# Side-chain replacements in a minibinder against a bacterial protein-tyrosine-phosphatase

The target is a bacterial protein-tyrosine-phosphatase.

Target sequence: MIKVLFVCLGNICRSPMAEAIFRDLVKKEGLEDQIMIDSAGTGNWHIGNPPHEGTQSILTKQGIDFSGIRARQIGEEDLRMFDYIIAMDVENMEDLKRLAGYNKAGFVGRLLDFVPDSDIADVPDPYYTGNFTEVYELIQKGCRHLLEAIKKEQGI

Starting binder sequence: QDDDILDDIEEDAKKMVKFVKKNRDNGDGDGDRRQMKRVIKKFIKFFEDYLKDTKDEELRRRLKRYLRILRRLLKILNRLLSR

All structures and binding outcomes described here are computed predictions, and none comes from an experiment.

## Contacts with the target's Trp45, Tyr127 and Tyr128

Step 1 changes the starting binder's isoleucine 5 to leucine, in helix 1, where Ile5 rests against the target's Tyr128. The variant is predicted to bind much more weakly and is set aside. It cannot be placed reliably on the target. The two side chains are equally large and similarly hydrophobic, so the position of the branch probably matters.

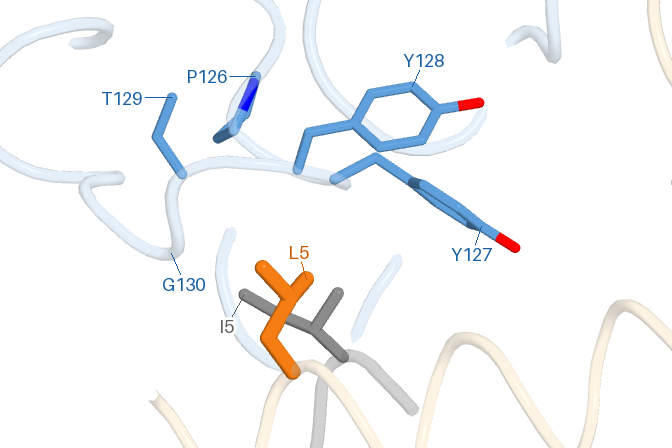
Isoleucine 5 to leucine, overlaid on the earlier pose near the target's Tyr128, with the old side chain gray, the new one orange and target residues blue. Throughout, dashed lines are the polar contacts of just the one model drawn; a bond that most other predictions lack is treated as absent in the text.

In step 2, the replacement is phenylalanine 43 to histidine, in binder helix 2, where the phenyl ring lies against the target's Tyr127 and Tyr128. A large predicted loss follows, and Phe43 stays. The binding geometry becomes uncertain, perhaps because a smaller, polar ring is a poorer partner for the tyrosines.

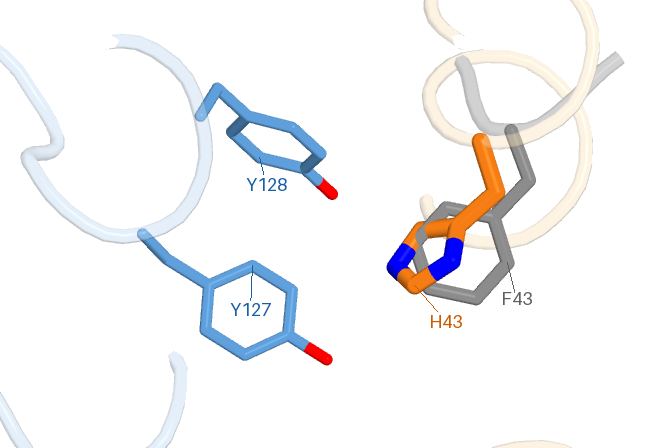
Phenylalanine 43 to histidine, with the target's Tyr127 and Tyr128.

Step 3 takes lysine 15 to histidine. This helix 1 residue only grazes the target's Trp45, His46 and Asn49. The replacement is predicted to be strongly deleterious and is discarded. No dependable complex emerges, and the faint original contacts do not explain so large an effect.

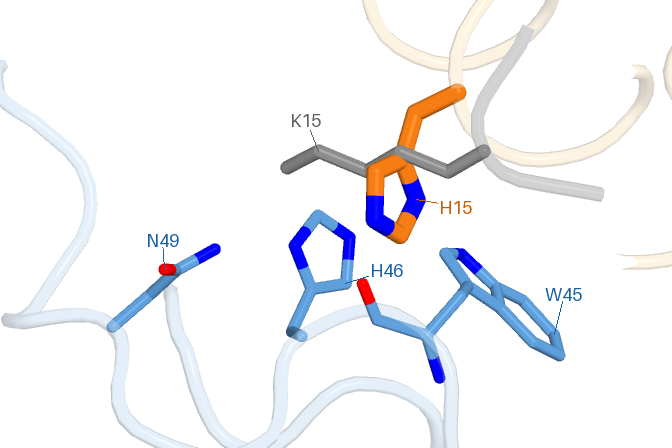
Lysine 15 to histidine, overlaid on the earlier pose beside the target's Trp45, His46 and Asn49.

Step 4 returns to the binder residue that meets the target's Tyr128, changing isoleucine 5 to glutamine. Predicted binding is far weaker, so Ile5 is retained. Gln5 hydrogen-bonds to the Tyr128 backbone, and small contacts appear elsewhere, but the binder's Asp8 loses its hold on the target's His52 and Tyr127, and the binder's Arg34 approaches the like-charged target Arg98. Together with step 1, this suggests that isoleucine's particular shape helps seat this end of the helix.

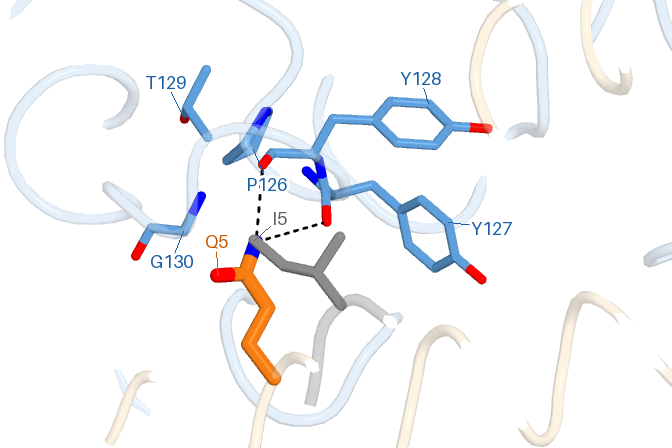
Isoleucine 5 to glutamine, with target residues Pro126 through Gly130.

Step 5 converts methionine 36 to leucine, in helix 2, where Met36 leans on the target's Trp45. The result is a large predicted loss, and the variant is dropped. Its position on the target is unresolved. A flexible, unbranched methionine may follow the indole surface in a way that leucine cannot.

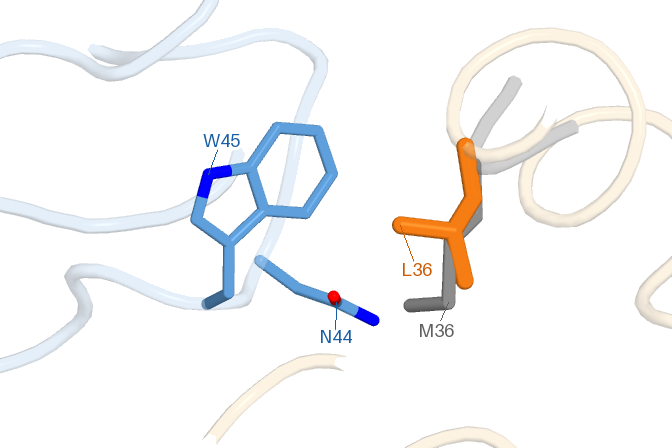
Methionine 36 to leucine, with the target's Asn44 and Trp45.

For step 6, the replacement is isoleucine 9 to glutamine. In helix 1, Ile9 contacts the target's Tyr127 and shares a backbone-mediated hydrogen bond with it. This variant is predicted to bind far more weakly, leaving the starting sequence as the working design. No trustworthy arrangement is found, possibly because a polar amide gives the tyrosine ring poor nonpolar cover.

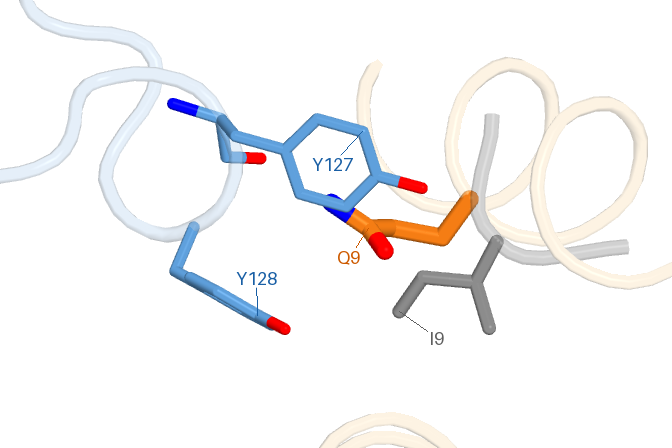
Isoleucine 9 to glutamine, overlaid on the earlier pose near the target's Tyr127 and Tyr128.

## The target's Trp45 and the binder's amino terminus

Step 7 changes valine 39 to threonine, in helix 2, where Val39 touches the target's Leu9 and Trp45. The variant is predicted to bind more tightly and becomes the working design. Thr39 keeps the Trp45 contact and gives up Leu9. The binder's Gln35 gains contact with Trp45 while losing its bonds to the backbone of the target's Thr42 and Gly43, and the binder's Gln1 gains a hydrogen bond to the target's Thr129 backbone. Threonine retains valine's branched shape but has a hydroxyl in place of a methyl. That hydroxyl shows no bond to the target, so the benefit may come from a subtle resettling of the interface.

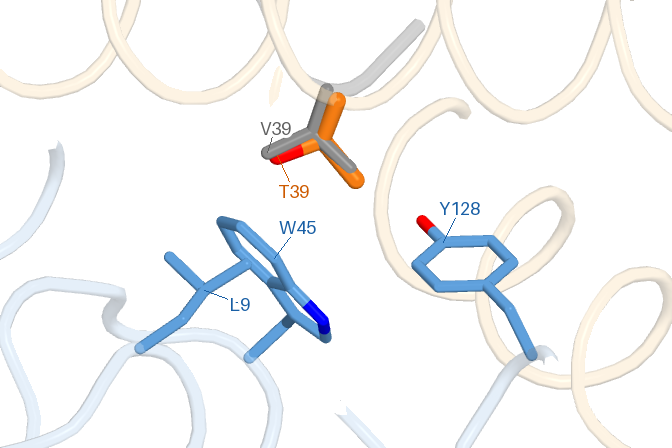
Valine 39 to threonine, with the target's Leu9, Trp45 and Tyr128.

Step 8 introduces the replacement of aspartate 12 to tyrosine, in helix 1. Asp12 sits against the target's Trp45 and hydrogen-bonds to His46 and Tyr127. The prediction is a severe loss, and Asp12 stays. The variant has no well-defined placement. A bulky ring probably crowds this site while removing the carboxylate that links two target loops and helices' worth of surface, from His46 across to Tyr127.

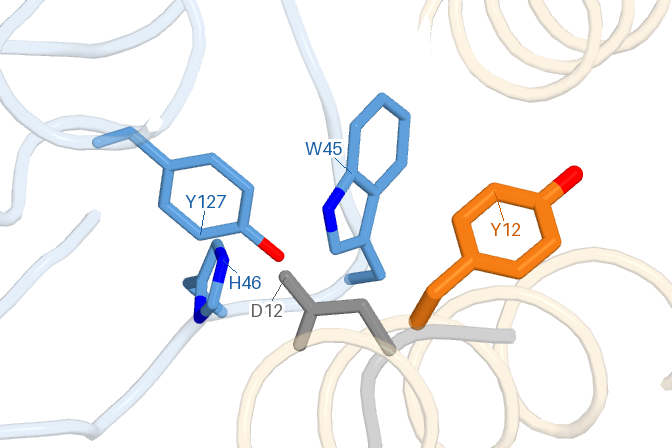
Aspartate 12 to tyrosine, overlaid on the earlier pose among the target's Trp45, His46 and Tyr127.

Step 9 changes glutamine 1 to methionine at the binder's tip. In the working design, Gln1 hydrogen-bonds to the backbone of the target's Thr129 and Gly130 and lies against Gly130. The replacement is predicted to be deleterious and is not kept. Met1 forms no lasting target contact, and a nonpolar side chain may be poorly suited to this terminal position.

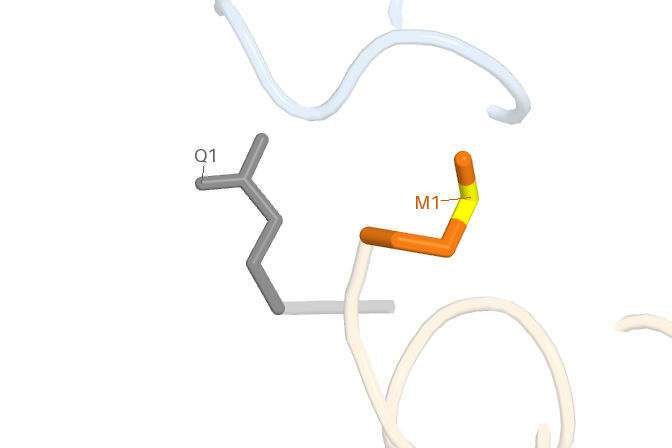
Glutamine 1 to methionine, with the old binder overlaid on the new pose and no target residue near enough to draw.

Step 10 takes the same binder residue, with its bonds to the target's Thr129 and Gly130, from glutamine 1 to serine. The effect is predicted to be about neutral, and the working design keeps Gln1. Ser1 also makes no lasting contact, while the binder's Asp32 settles against the target's Asn44. The terminal hydrogen bonds therefore look dispensable, and their loss alone does not explain the methionine result.

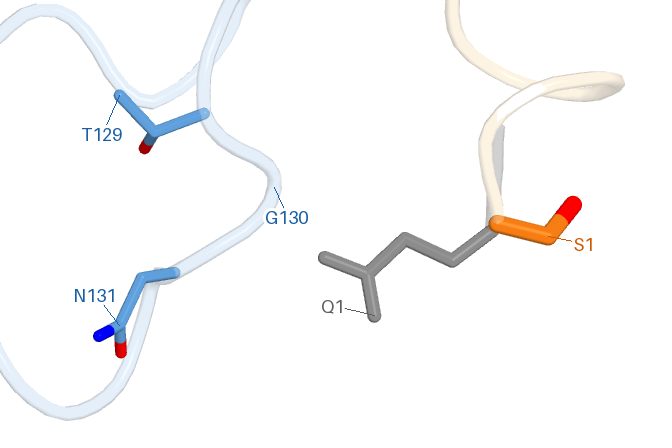
Glutamine 1 to serine, with the target's Thr129, Gly130 and Asn131.

In step 11, the replacement is aspartate 12 to leucine, at the binder position touching the target's Trp45, His46 and Tyr127. Binding is predicted to weaken sharply, and the variant is abandoned. The complex is again poorly defined. Leucine branches as aspartate does but cannot accept hydrogen bonds, which suggests that polar chemistry matters here as well as size.

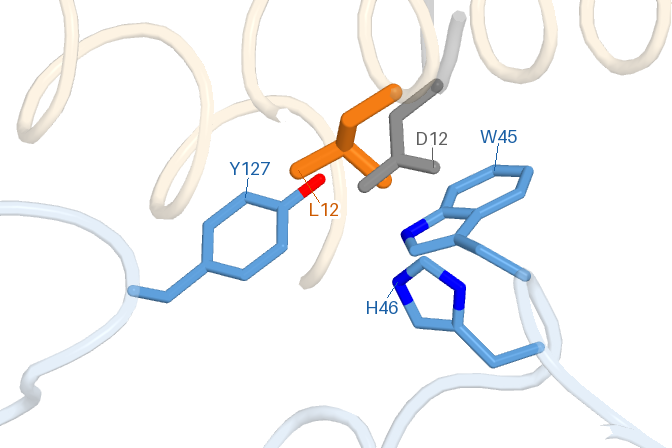
Aspartate 12 to leucine, with the target's Trp45, His46 and Tyr127.

## Binder helices 2 and 3

Step 12 changes glutamine 35 to isoleucine, in helix 2. Gln35 touches the target's Leu9 and Trp45 and hydrogen-bonds to Thr42 and Asp95. There is a predicted gain, and Ile35 joins Thr39 in the working design. Ile35 fits against the target's Thr42, Trp45 and Asp95. The binder's Arg38 gains a salt bridge to the target's Glu91, while the binder's Gln1 loses its bond to Thr129. Compact nonpolar packing and the added charge pair plausibly outweigh the lost hydrogen bonds, which often contribute little because water can satisfy the same groups.

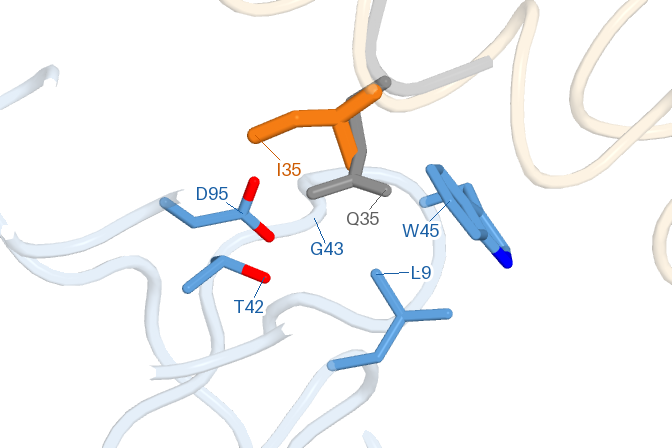
Glutamine 35 to isoleucine, with the target's Leu9, Thr42, Gly43, Trp45 and Asp95.

Step 13 repeats phenylalanine 43 to histidine in the new background, where Phe43 still meets the target's Tyr127 and Tyr128. The replacement is again predicted to be strongly deleterious and is rejected. This time His43 is seen touching both tyrosines and hydrogen-bonding to Tyr128. Neighboring contacts rearrange: the binder's Ile9 and Phe46 gain contact with Tyr128, Ile9 loses its hydrogen bond with Tyr127, and the binder's Asp12 trades packing against the target's Trp45 for a hydrogen bond. The new polar bonds apparently fail to make up for the phenyl ring's fit.

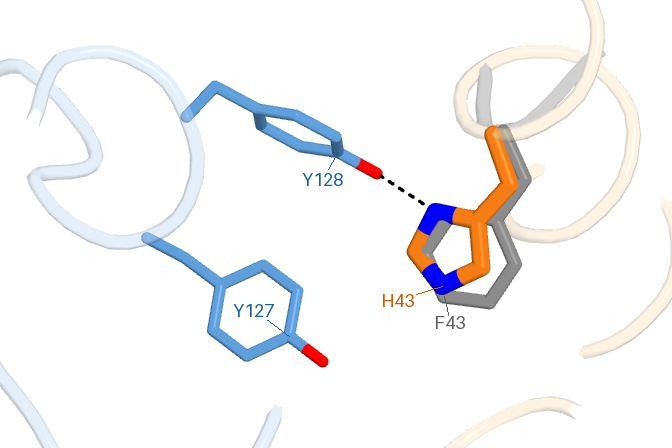
Phenylalanine 43 to histidine, with the target's Tyr127 and Tyr128.

Step 14 converts isoleucine 35 to tyrosine, where the binder meets the target's Thr42, Trp45 and Asp95. The variant is predicted to bind much more weakly, so Ile35 remains. No reliable binding mode is obtained. The space that accommodates isoleucine is probably too confined for a phenol ring.

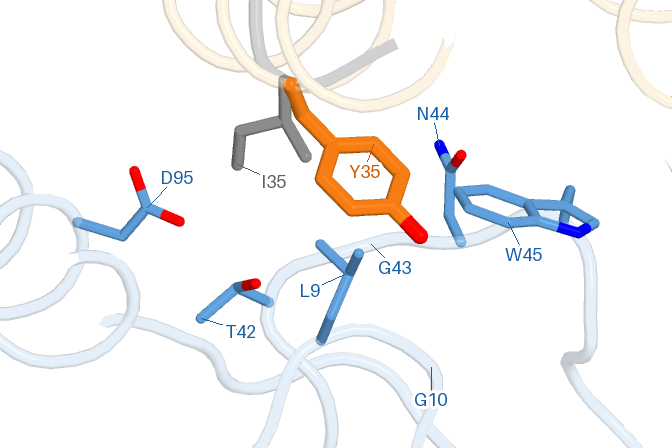
Isoleucine 35 to tyrosine, with target residues including Leu9, Thr42, Trp45 and Asp95.

Step 15 changes glutamate 58 to glycine, in helix 3, where the binder has no persistent contact with the target. Predicted binding is essentially unchanged, and the replacement is not adopted. Gly58 is likewise out of contact, which probably accounts for the tolerance, although glycine generally makes helices less stable.

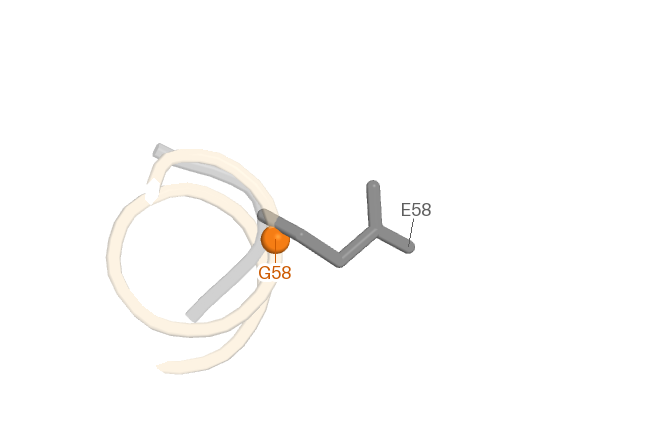
Glutamate 58 to glycine, with no target residue near enough to draw.

## The target surface around Trp45 and His52

Step 16 takes methionine 16 to leucine, in helix 1, where Met16 lies against the target's Trp45. A large predicted loss results, and Met16 is retained. Leu16 still reaches Trp45, but the binder's Asp12 no longer packs against it, and the binder's Asp8 and Ile9 lose some of their contacts with the target's Tyr127. New contacts arise with the target's Tyr128, Gly130 and Arg98. The branched side chain may shift helix 1 into a less favorable position, even while preserving its own contact.

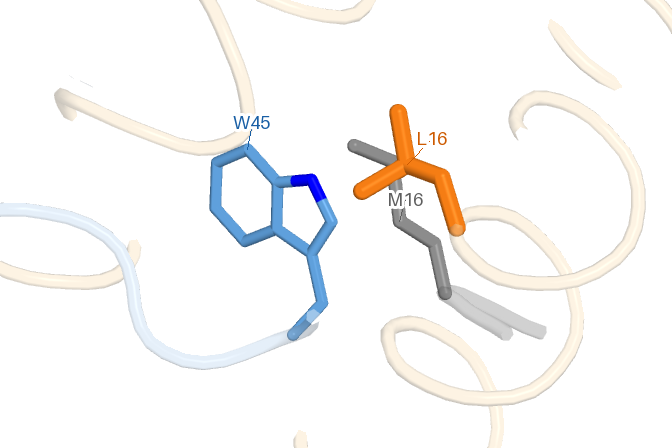
Methionine 16 to leucine, with the target's Trp45.

In step 17, the replacement is isoleucine 35 to histidine, against the target's Thr42, Trp45 and Asp95. It is predicted to be highly deleterious and is set aside. The binder's placement becomes uncertain. As with tyrosine, a flat, rigid ring seems unsuited to a site that takes glutamine and prefers isoleucine.

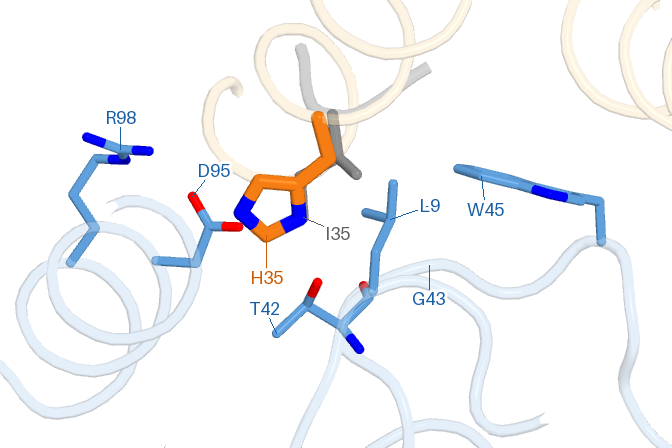
Isoleucine 35 to histidine, with target residues including Thr42, Trp45, Asp95 and Arg98.

Step 18 changes aspartate 8 to tyrosine, in helix 1. Asp8 hydrogen-bonds to the target's His52, contacts Tyr127 and shares a backbone-mediated bond with it. The replacement is predicted to be roughly neutral, and the working design keeps Asp8. Tyr8 preserves the Tyr127 interactions and rests against His52 instead of bonding to it. Ring packing may compensate for the lost polar contact.

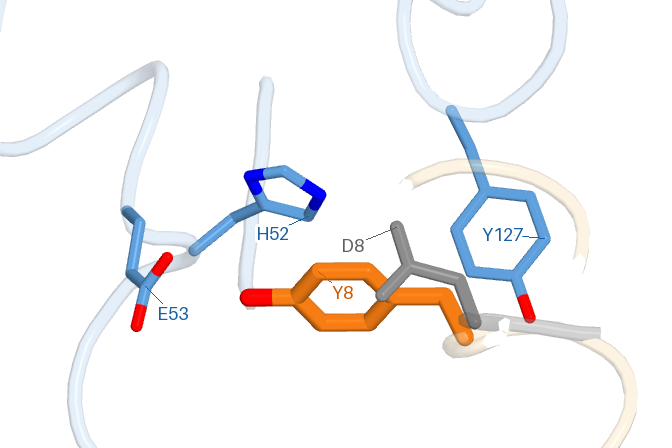
Aspartate 8 to tyrosine, with the target's His52, Glu53 and Tyr127.

Step 19 converts aspartate 12 to arginine, where the binder touches the target's Trp45 and bonds to His46 and Tyr127. The variant is predicted to bind far more weakly and is discarded. It yields no credible complex. Arginine is longer and oppositely charged, and all the replacements tried here are consistent with a need for a short hydrogen-bond acceptor.

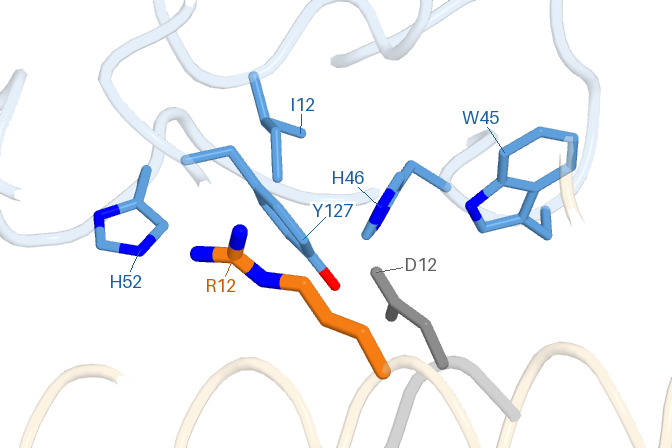
Aspartate 12 to arginine, overlaid on the earlier pose among the target's Ile12, Trp45, His46, His52 and Tyr127.

## What the target wants from a binder

The best design carries valine 39 to threonine and glutamine 35 to isoleucine. It is predicted to bind much more tightly than the starting binder, with a confidently modelled interface.

Final binder sequence: QDDDILDDIEEDAKKMVKFVKKNRDNGDGDGDRRIMKRTIKKFIKFFEDYLKDTKDEELRRRLKRYLRILRRLLKILNRLLSR

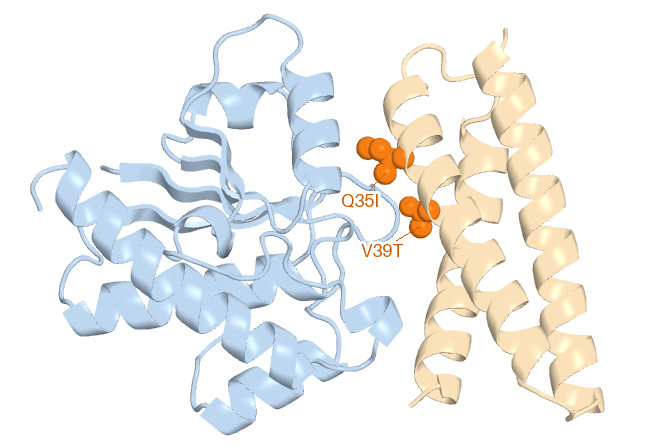
The final complex, with the target pale blue, the binder pale orange and the side chains that differ from the start as orange spheres.

The predictions favor two helices fitted closely around the target's Trp45, Tyr127 and Tyr128. Toward Trp45, they favor flexible methionines at binder positions 16 and 36, isoleucine at 35 and threonine at 39. Toward the tyrosines, they favor isoleucines at binder positions 5 and 9 and phenylalanine at 43. Between these patches, the binder's Asp12 supplies a short carboxylate for the target's His46 and Tyr127. Lysine is preferred over histidine at binder position 15, which touches Trp45 in the final model.

The binder's Arg38 pairs with the target's Glu91 and Asp95, its Lys42 pairs with Glu91, and its Asp32 bonds to the target's Asn44 and Gln73, although none of these binder positions is tested by replacement. Binder positions 1, 8 and 58 tolerate serine, tyrosine and glycine, respectively, without a predicted gain.

The predictions argue against leucine at binder positions 5, 16 and 36, polar replacements at 5, 9 and 43, rings at 35, methionine at 1, and larger side chains lacking the carboxylate at 12. Around this target's aromatic residues, they favor exact side-chain shape over hydrophobicity alone or an extra hydrogen bond.